# Side-chain changes in a nanobody directed at a bacterial protein phosphatase

The target was a protein phosphatase from Gammaproteobacteria, and the site considered here was a surface formed mainly by loops and helical segments.

Target sequence: MSETQAQLRITGHTDTGRRREHNQDHIGFDQELGIAVLADGMGGHKAGEVAAHMAVKFVLEKLQKLVLQETSVSITGSQLLEFVSNTISSSNTEIFRAQEKEEAYRSMGTTIVAALVVGSQVYVGHVGDSRLYLYRNRTVKRLTKDHSLVQDLIDRGFYTEREARGANVGHVVTRAMGTKLDVDVDTAEESLLPYDLLMLCSDGLTDMVSDWQIAETIDENIADLDLAAKKLIALANLNGGKDNISVILMQT

Starting nanobody sequence: QVQLQESGGGLVQAGGSLRLSCAASGYTFPILYMGWYRQAPGKEREFVAAILINGGTDYADSVKGRFTISRDNAKNTVYLQMNSLKPEDTAVYYCAALVDRPHGPEGYWGQGTQVTVSS

Backbone model:
Amino acid sequence: MSETQAQLRITGHTDTGRRREHNQDHIGFDQELGIAVLADGMGGHKAGEVAAHMAVKFVLEKLQKLVLQETSVSITGSQLLEFVSNTISSSNTEIFRAQEKEEAYRSMGTTIVAALVVGSQVYVGHVGDSRLYLYRNRTVKRLTKDHSLVQDLIDRGFYTEREARGANVGHVVTRAMGTKLDVDVDTAEESLLPYDLLMLCSDGLTDMVSDWQIAETIDENIADLDLAAKKLIALANLNGGKDNISVILMQT
Amino acid sequence: QVQLQESGGGLVQAGGSLRLSCAASGYTFPILYMGWYRQAPGKEREFVAAILINGGTDYADSVKGRFTISRDNAKNTVYLQMNSLKPEDTAVYYCAALVDRPHGPEGYWGQGTQVTVSS
Repeated sequence: MSETQAQLRITGHTDTGRRREHNQDHIGFDQELGIAVLADGMGGHKAGEVAAHMAVKFVLEKLQKLVLQETSVSITGSQLLEFVSNTISSSNTEIFRAQEKEEAYRSMGTTIVAALVVGSQVYVGHVGDSRLYLYRNRTVKRLTKDHSLVQDLIDRGFYTEREARGANVGHVVTRAMGTKLDVDVDTAEESLLPYDLLMLCSDGLTDMVSDWQIAETIDENIADLDLAAKKLIALANLNGGKDNISVILMQT
Repeated sequence: QVQLQESGGGLVQAGGSLRLSCAASGYTFPILYMGWYRQAPGKEREFVAAILINGGTDYADSVKGRFTISRDNAKNTVYLQMNSLKPEDTAVYYCAALVDRPHGPEGYWGQGTQVTVSS
């Protein structure tokens, strides 16, 4: 662990936005262990807040335990990715079973996006429409594909990307944590270069701020990660602040 | 197995009206989306109109104000009321549905029904 602090910086901020009464997003991260987790809670009467909190707490703690439990045998990248996936699956089951026991939690659910950085690799798992982006060469690249109706319509050939931008199909999440006993977790793995920046975010950011504006804001504030995150949230609020806004930035 | 059956196509004079129907059967999971697409000879398929499980609707610019999509929830049937028809509306009209499945949504298409608008 000798030089991990000098190579990886993490900051996170969450904001209720201008239109919501409560923040149902939750974030957690561990700079020393290279972990970031973000969840966007769904469900009325604070049920989404509970689901998001459970998801972040469970996944962060399990990933911390994995990293701290050094093994004498090397762990492969595919084993790390499988652990991230299985941890998210287990969190889903915990949330599902909690709502079986408590009427107030019925219909609670959440998205999740989790990133684990080990060496020069990032291992990603997600469910829902919260996203992870890679900032490199002054542009952003989305590393996750939304579990949303509009994305499914694009993938199935019902909409082109141009048609989707003009369509009034609303924001329908098609896969979420806690709504069923089992959930399919999507995973990704990416090689990192020095000075790469990863951004985890909820749709409160991306609904208000374009990819181009995200890249520009990061670029202008690349020397101060905390300021970059705060400016992204401020920009989302300036553009309407219609939903809860959460951002985690990780820089190598 | 999910099946979509279109009906109501035919020949109509410009300025006339037609009502298309699409009935869904063979499903055990919720239908998230039902929509209409059309393909004229020598052209690519294009979006016409859609209705979501929550009742939201969407229309292509070329048909706004002339076409209305609706859904009968009891029958899981979607209707496309086409008014003020023009020769450029001539096409094969296809129904499409997106069904919520345990391992992710699955898309289905009907066989299509011909609409011909004579001038």

The site included hydrophobic target residues (Leu149, Leu153, Phe158, Tyr159, Val169 and Val172) and charged ones (Arg156, Arg175, Lys180, Asp182, Asp184 and Asp186). Residues were numbered sequentially along each chain, without an antibody numbering scheme. All structures were predicted, and every shift in binding was computed from them rather than measured. Each variant was made from the running best, initially the starting nanobody, which could not be placed reliably on the target.

## 1. Gly56Ser/Asp58Asn

The binder's CDR2 changes Gly56Ser/Asp58Asn came out behind the starting design in the prediction. They replaced a flexible glycine and removed a negative charge, but neither design had a dependable pose, so contacts could not explain the result.

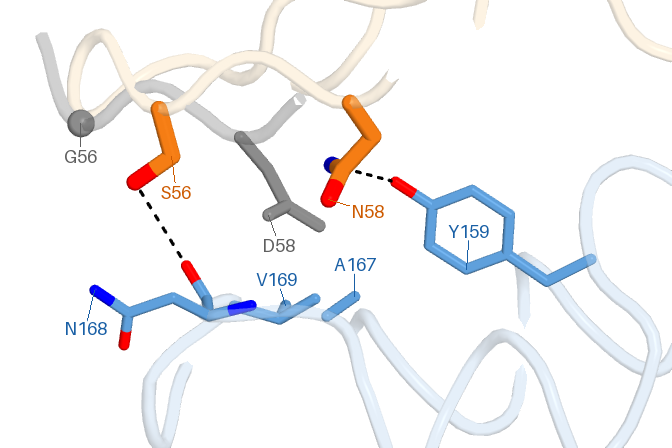
Gly56Ser/Asp58Asn, with old side chains in gray, new ones in orange and target residues Tyr159, Ala167, Asn168 and Val169 in blue. Here and below, any dashes link polar atoms that lie close in one sampled model; the description keeps to bonds found in a majority of the models.

## 2. Asp58Asn

Made alone, Asp58Asn underperformed the starting design in silico. The amide kept roughly the size of the carboxylate while losing its charge, hinting that the acid was useful, although the binding geometry remained unresolved.

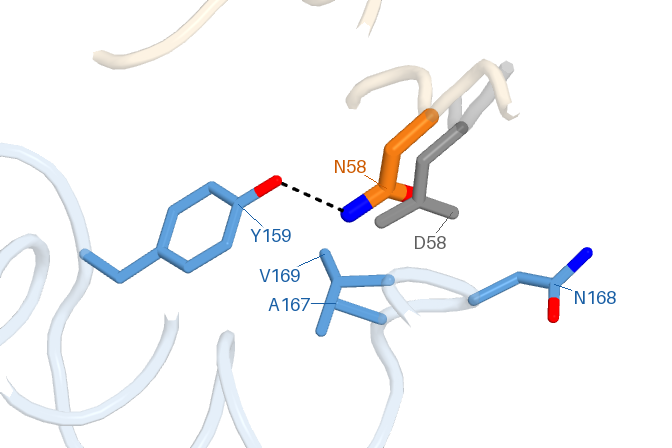
Asp58Asn shown with target residues Tyr159, Ala167, Asn168 and Val169.

## 3. Ala50Tyr/Ala96Ile

With Ala50Tyr/Ala96Ile, predicted affinity fell below that of the start. The changes added bulk in CDR2 and CDR3, respectively. No trustworthy pose emerged, and their effects could not be separated.

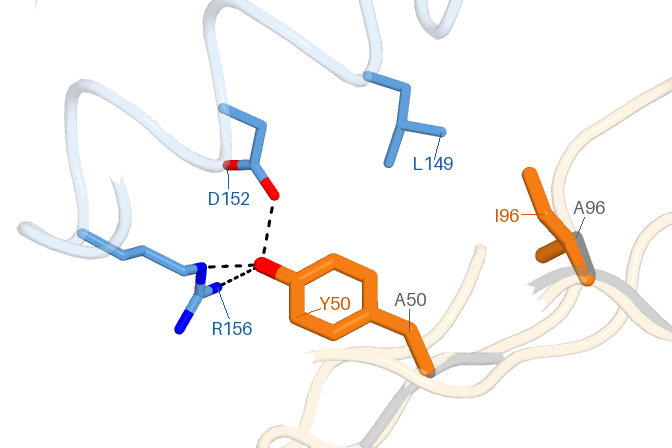
Ala50Tyr/Ala96Ile, with the old binder superimposed on the new pose and target residues Leu149, Asp152 and Arg156 drawn.

## 4. Asp58Ser

Asp58Ser gave a predicted loss against the starting design. Neither serine nor asparagine had made up for the binder's aspartate, consistent with a preference for a carboxylate here. The placement was still too uncertain to identify a partner on the target.

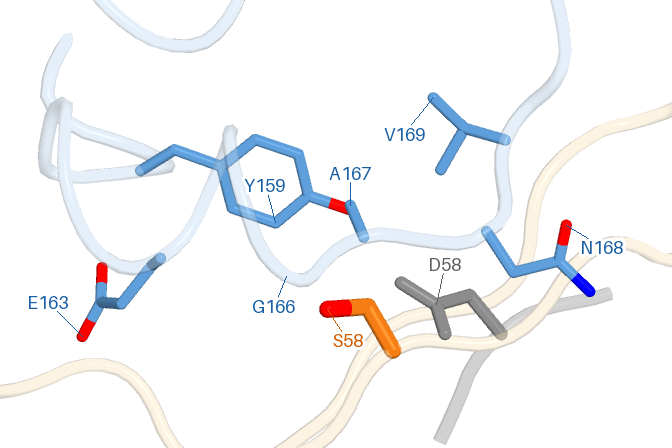
Asp58Ser shown with target residues including Tyr159, Glu163, Ala167 and Asn168.

## 5. Leu98Phe

The CDR3 change Leu98Phe underperformed in silico, leaving the starting design as the running best. It exchanged a branched aliphatic side chain for a larger, flat ring, and again there were no reliable contacts to interpret.

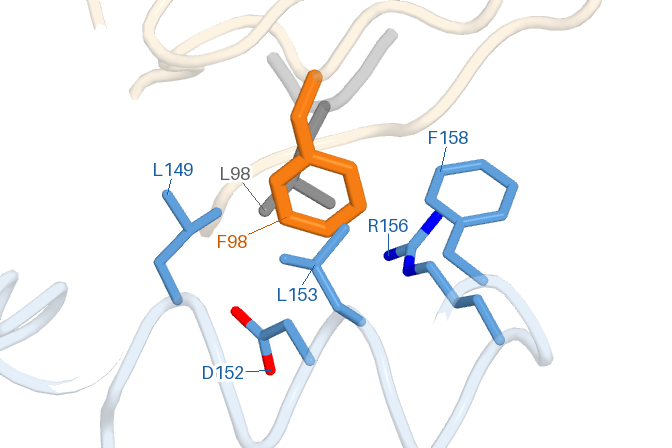
Leu98Phe shown with target residues Leu149, Asp152, Leu153, Arg156 and Phe158.

## 6. Leu52Tyr

Leu52Tyr in CDR2 produced a large predicted gain and became the running best. The previously unsettled nanobody now adopted a well-defined pose, in which Tyr52 lay against target Leu149, Leu153, Tyr159, Asn168 and Val169 and hydrogen-bonded to Tyr159. Tyrosine probably suited this patch because its ring covered hydrophobic surface while its hydroxyl offered a directional polar contact.

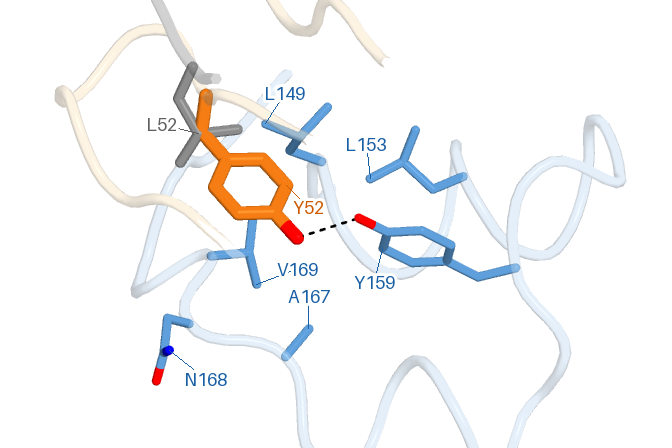
Leu52Tyr shown with target residues Leu149, Leu153, Tyr159, Ala167, Asn168 and Val169.

## 7. Asp100Ile

Asp100Ile in CDR3 came out far behind the running best in the prediction and was discarded. Binder Asp100 had formed a salt bridge with target Lys180, which a nonpolar isoleucine could not reproduce. The variant no longer had a reliable pose, suggesting that this charge pair helped to position the loop.

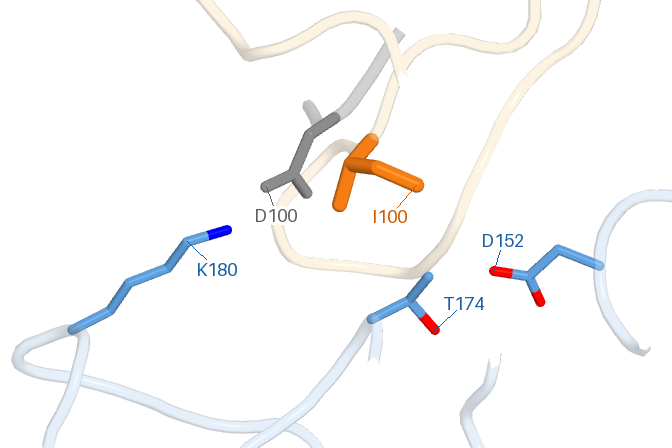
Asp100Ile, with the variant superimposed on the earlier design's pose and target residues Asp152, Thr174 and Lys180 drawn.

## 8. Ala97Ser

After Ala97Ser in CDR3, predicted affinity was essentially unchanged, and alanine was retained. Either side chain only grazed target Phe158, so the added hydroxyl apparently had little to engage at the interface.

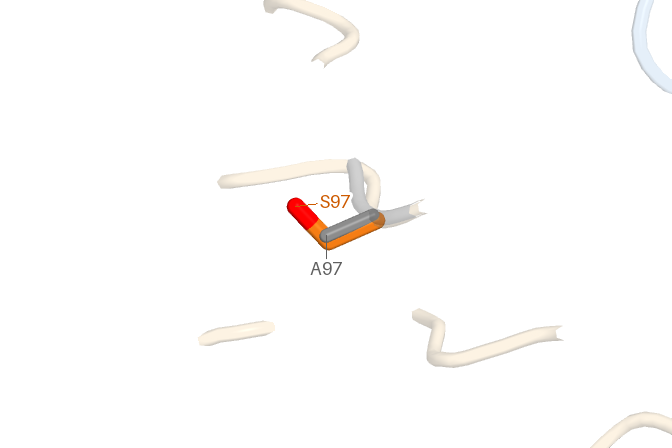
Ala97Ser, with no target residue near enough to be drawn.

## 9. Ala50Phe/Tyr108Phe

Ala50Phe/Tyr108Phe brought a large predicted loss and was not kept. In the running best, Ala50 of CDR2 had only brushed target Tyr159, and Tyr108 of CDR3 had made marginal contact with target Phe158. The variant could not be placed with confidence. A ring at position 50 may have crowded the interface, in keeping with the earlier loss involving Ala50Tyr, but neither aromatic replacement was tested alone.

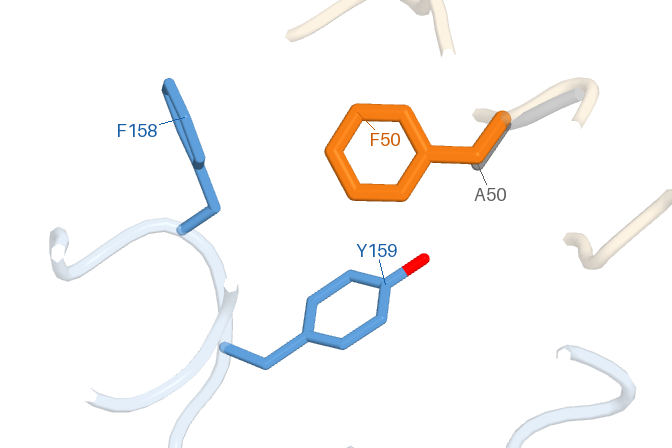
Ala50Phe, with the variant superimposed on the earlier design's pose and target residues Phe158 and Tyr159 drawn.

## 10. Gly104Arg

Gly104Arg in CDR3 outperformed the running best in silico and was carried forward with Leu52Tyr. Glycine had made no persistent target contact, whereas arginine rested against target Arg175 and Asp184 and formed a salt bridge with Asp184. The new interactions apparently outweighed any repulsion from the nearby positive charge of Arg175.

Other binder contacts shifted too. The Arg101 backbone gained a hydrogen bond to target Lys180, and His103 came to lie against target Asp182 and hydrogen-bond to Asp184. In CDR2, Asn54 lost its packing against target Val172.

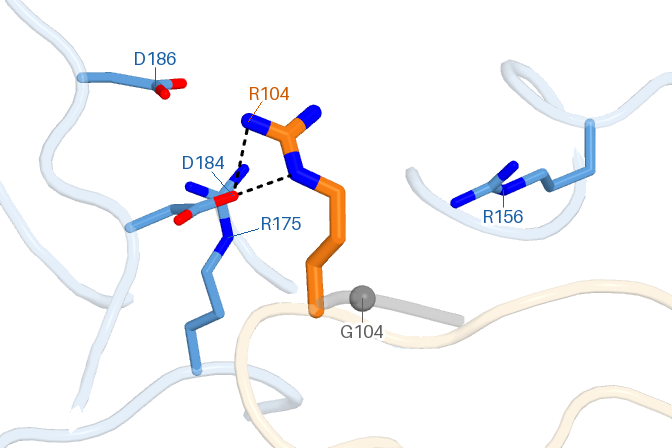
Gly104Arg shown with target residues Arg156, Arg175, Asp184 and Asp186.

## 11. Tyr33Phe/His103Arg

With Tyr33Phe/His103Arg, predicted affinity rose, and both changes entered the running best. In CDR1, Phe33 preserved the tyrosine's packing against target Leu153, Phe158 and Tyr159, suggesting that the hydroxyl was dispensable. In CDR3, the histidine's hydrogen bond and packing with target Asp184 gave way to salt bridges from Arg103 to Asp182 and Asp184, plus a hydrogen bond between the backbones of Arg103 and Asp184. Packing against Asp182 persisted, while binder Pro105 lost its contact with target Asp152.

Better charge pairing with the acidic loop was the likelier source of the gain, although no variant isolated either change.

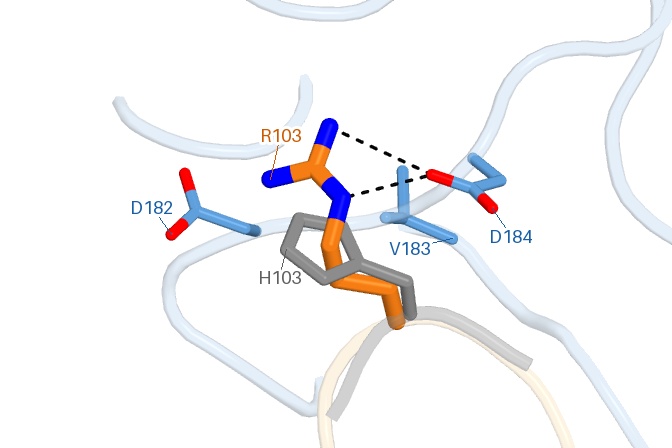
His103Arg shown with target residues Asp182, Val183 and Asp184.

## 12. Arg101Tyr

The CDR3 change Arg101Tyr came out behind in the prediction, so arginine stayed. The backbone hydrogen bond from position 101 to target Lys180 was reduced to a glancing contact, and binder Arg103 lost its backbone bond to target Asp184, although Pro105 regained contact with target Asp152. Because the lost bonds involved the main chain, tyrosine may have acted by altering the shape of the loop.

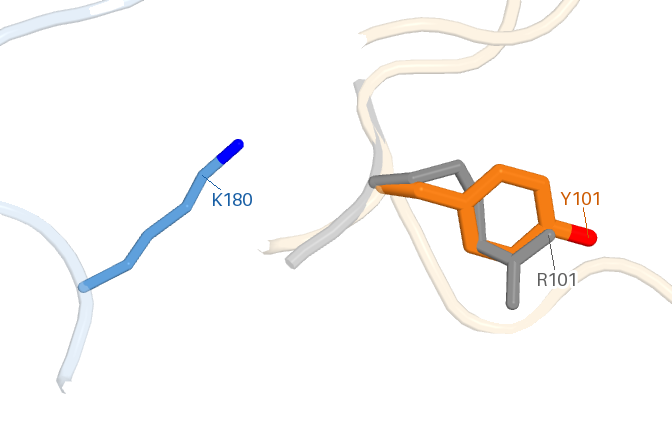
Arg101Tyr shown with target residue Lys180.

## 13. Arg101Gln/Gly107Asp

Arg101Gln/Gly107Asp underperformed the running best in silico, and neither CDR3 change was adopted. Gln101 maintained the backbone hydrogen bond to target Lys180. Where Gly107 had scarcely reached target Arg156 and Phe158, Asp107 packed against them and formed a salt bridge with Arg156.

Elsewhere, binder Phe29 gained contact with target Lys180, binder Leu98 exchanged target Leu153 and Phe158 for Arg156, and binder Phe33 lost its packing against target Tyr159. Disturbed hydrophobic packing may have cost more than the salt bridge supplied, but removal of Arg101, shared with the preceding variant, could also have mattered.

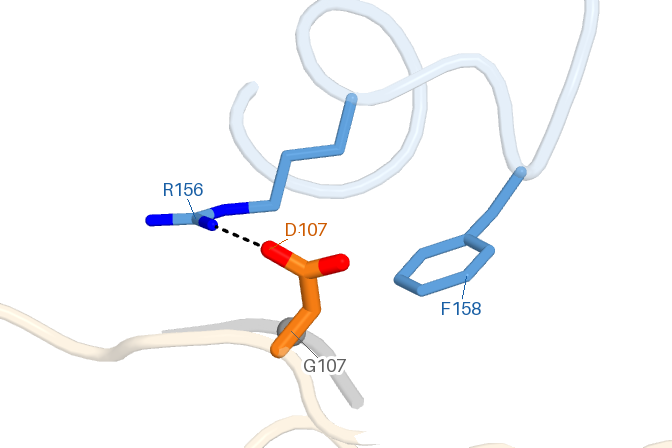
Gly107Asp shown with target residues Arg156 and Phe158.

## 14. Phe33Val

With Phe33Val in CDR1, predicted affinity fell sharply, and phenylalanine was retained. Its ring had lain against target Leu153, Phe158 and Tyr159, whereas valine only skimmed Leu149 and Leu153. Since tyrosine and phenylalanine had both packed here, the position seemed to need the reach and broad face of a ring as well as hydrophobic character.

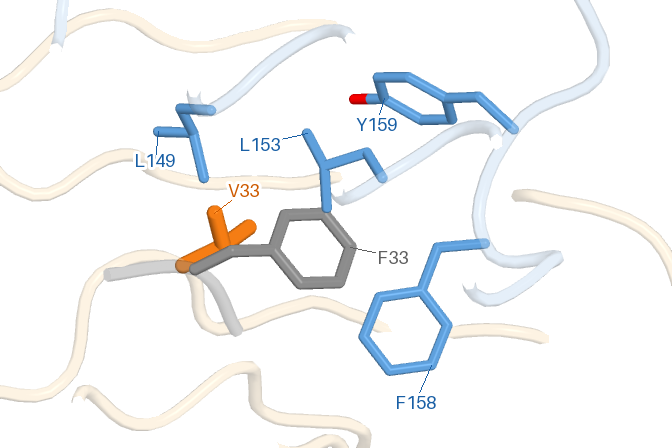
Phe33Val shown with target residues Leu149, Leu153, Phe158 and Tyr159.

## 15. Leu32Tyr/Met34Ser

The CDR1 changes Leu32Tyr/Met34Ser came out ahead in the prediction and were both kept. Leu32 had made only light contact with target Leu149 and Thr174, while Tyr32 packed against these residues and extended to Val172. Neither methionine nor serine at position 34 contacted the target consistently. Wider coverage by the ring plausibly explained the gain, but an indirect contribution from Met34Ser could not be excluded.

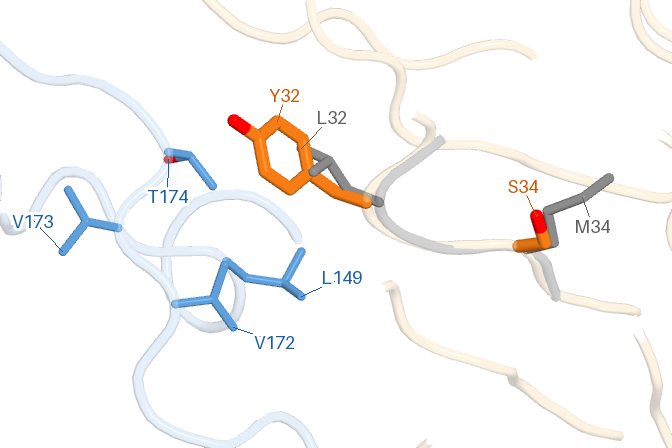
Leu32Tyr/Met34Ser shown with target residues Leu149, Val172, Val173 and Thr174.

## The final design and the target's preferences

The best design overall carried Leu32Tyr/Tyr33Phe/Met34Ser/Leu52Tyr/His103Arg/Gly104Arg. It came out far ahead of the starting nanobody in the prediction, with a confidently modelled interface.

Final sequence: QVQLQESGGGLVQAGGSLRLSCAASGYTFPIYFSGWYRQAPGKEREFVAAIYINGGTDYADSVKGRFTISRDNAKNTVYLQMNSLKPEDTAVYYCAALVDRPRRPEGYWGQGTQVTVSS

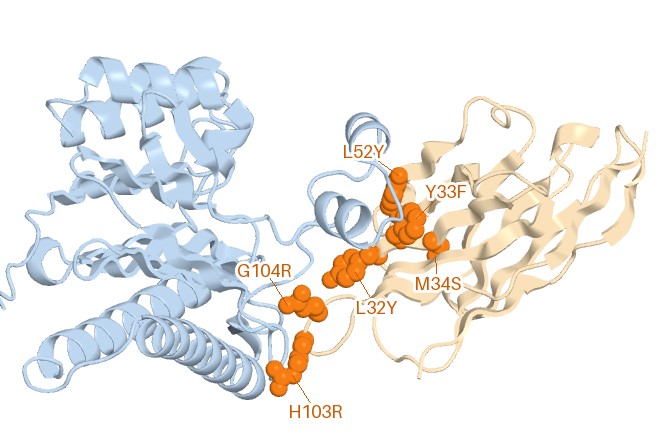
The whole final complex, with the target in pale blue, the binder in pale orange and side chains that differ from the start as orange spheres.

The predictions favored aromatic binder side chains over the target's hydrophobic patch. Tyr52, against Leu149, Tyr159 and Val169, and a ring at position 33, against Leu153, Phe158 and Tyr159, had the clearest support, while Tyr32 extended the coverage to Val172 and Thr174. The binder's framework added Tyr37 and Trp109 against target Phe158, and Phe47 against Tyr159.

Around this patch, the predictions favored matched charges and polar groups. Binder Asp100 paired with target Lys180, Arg103 with Asp182 and Asp184, and Arg104 with Asp184 and, in the final model, Asp186. Binder Asp58 hydrogen-bonded to target Asn168 in that model, while the Arg101 backbone engaged Lys180.

The changes to avoid, on the same computed evidence, were shrinking the ring at binder position 33, removing the acid at 58 or 100, and placing tyrosine at 101. More tentatively, the predictions also argued against added bulk at positions 50, 96 and 98, where the evidence came from paired changes or uncertain poses.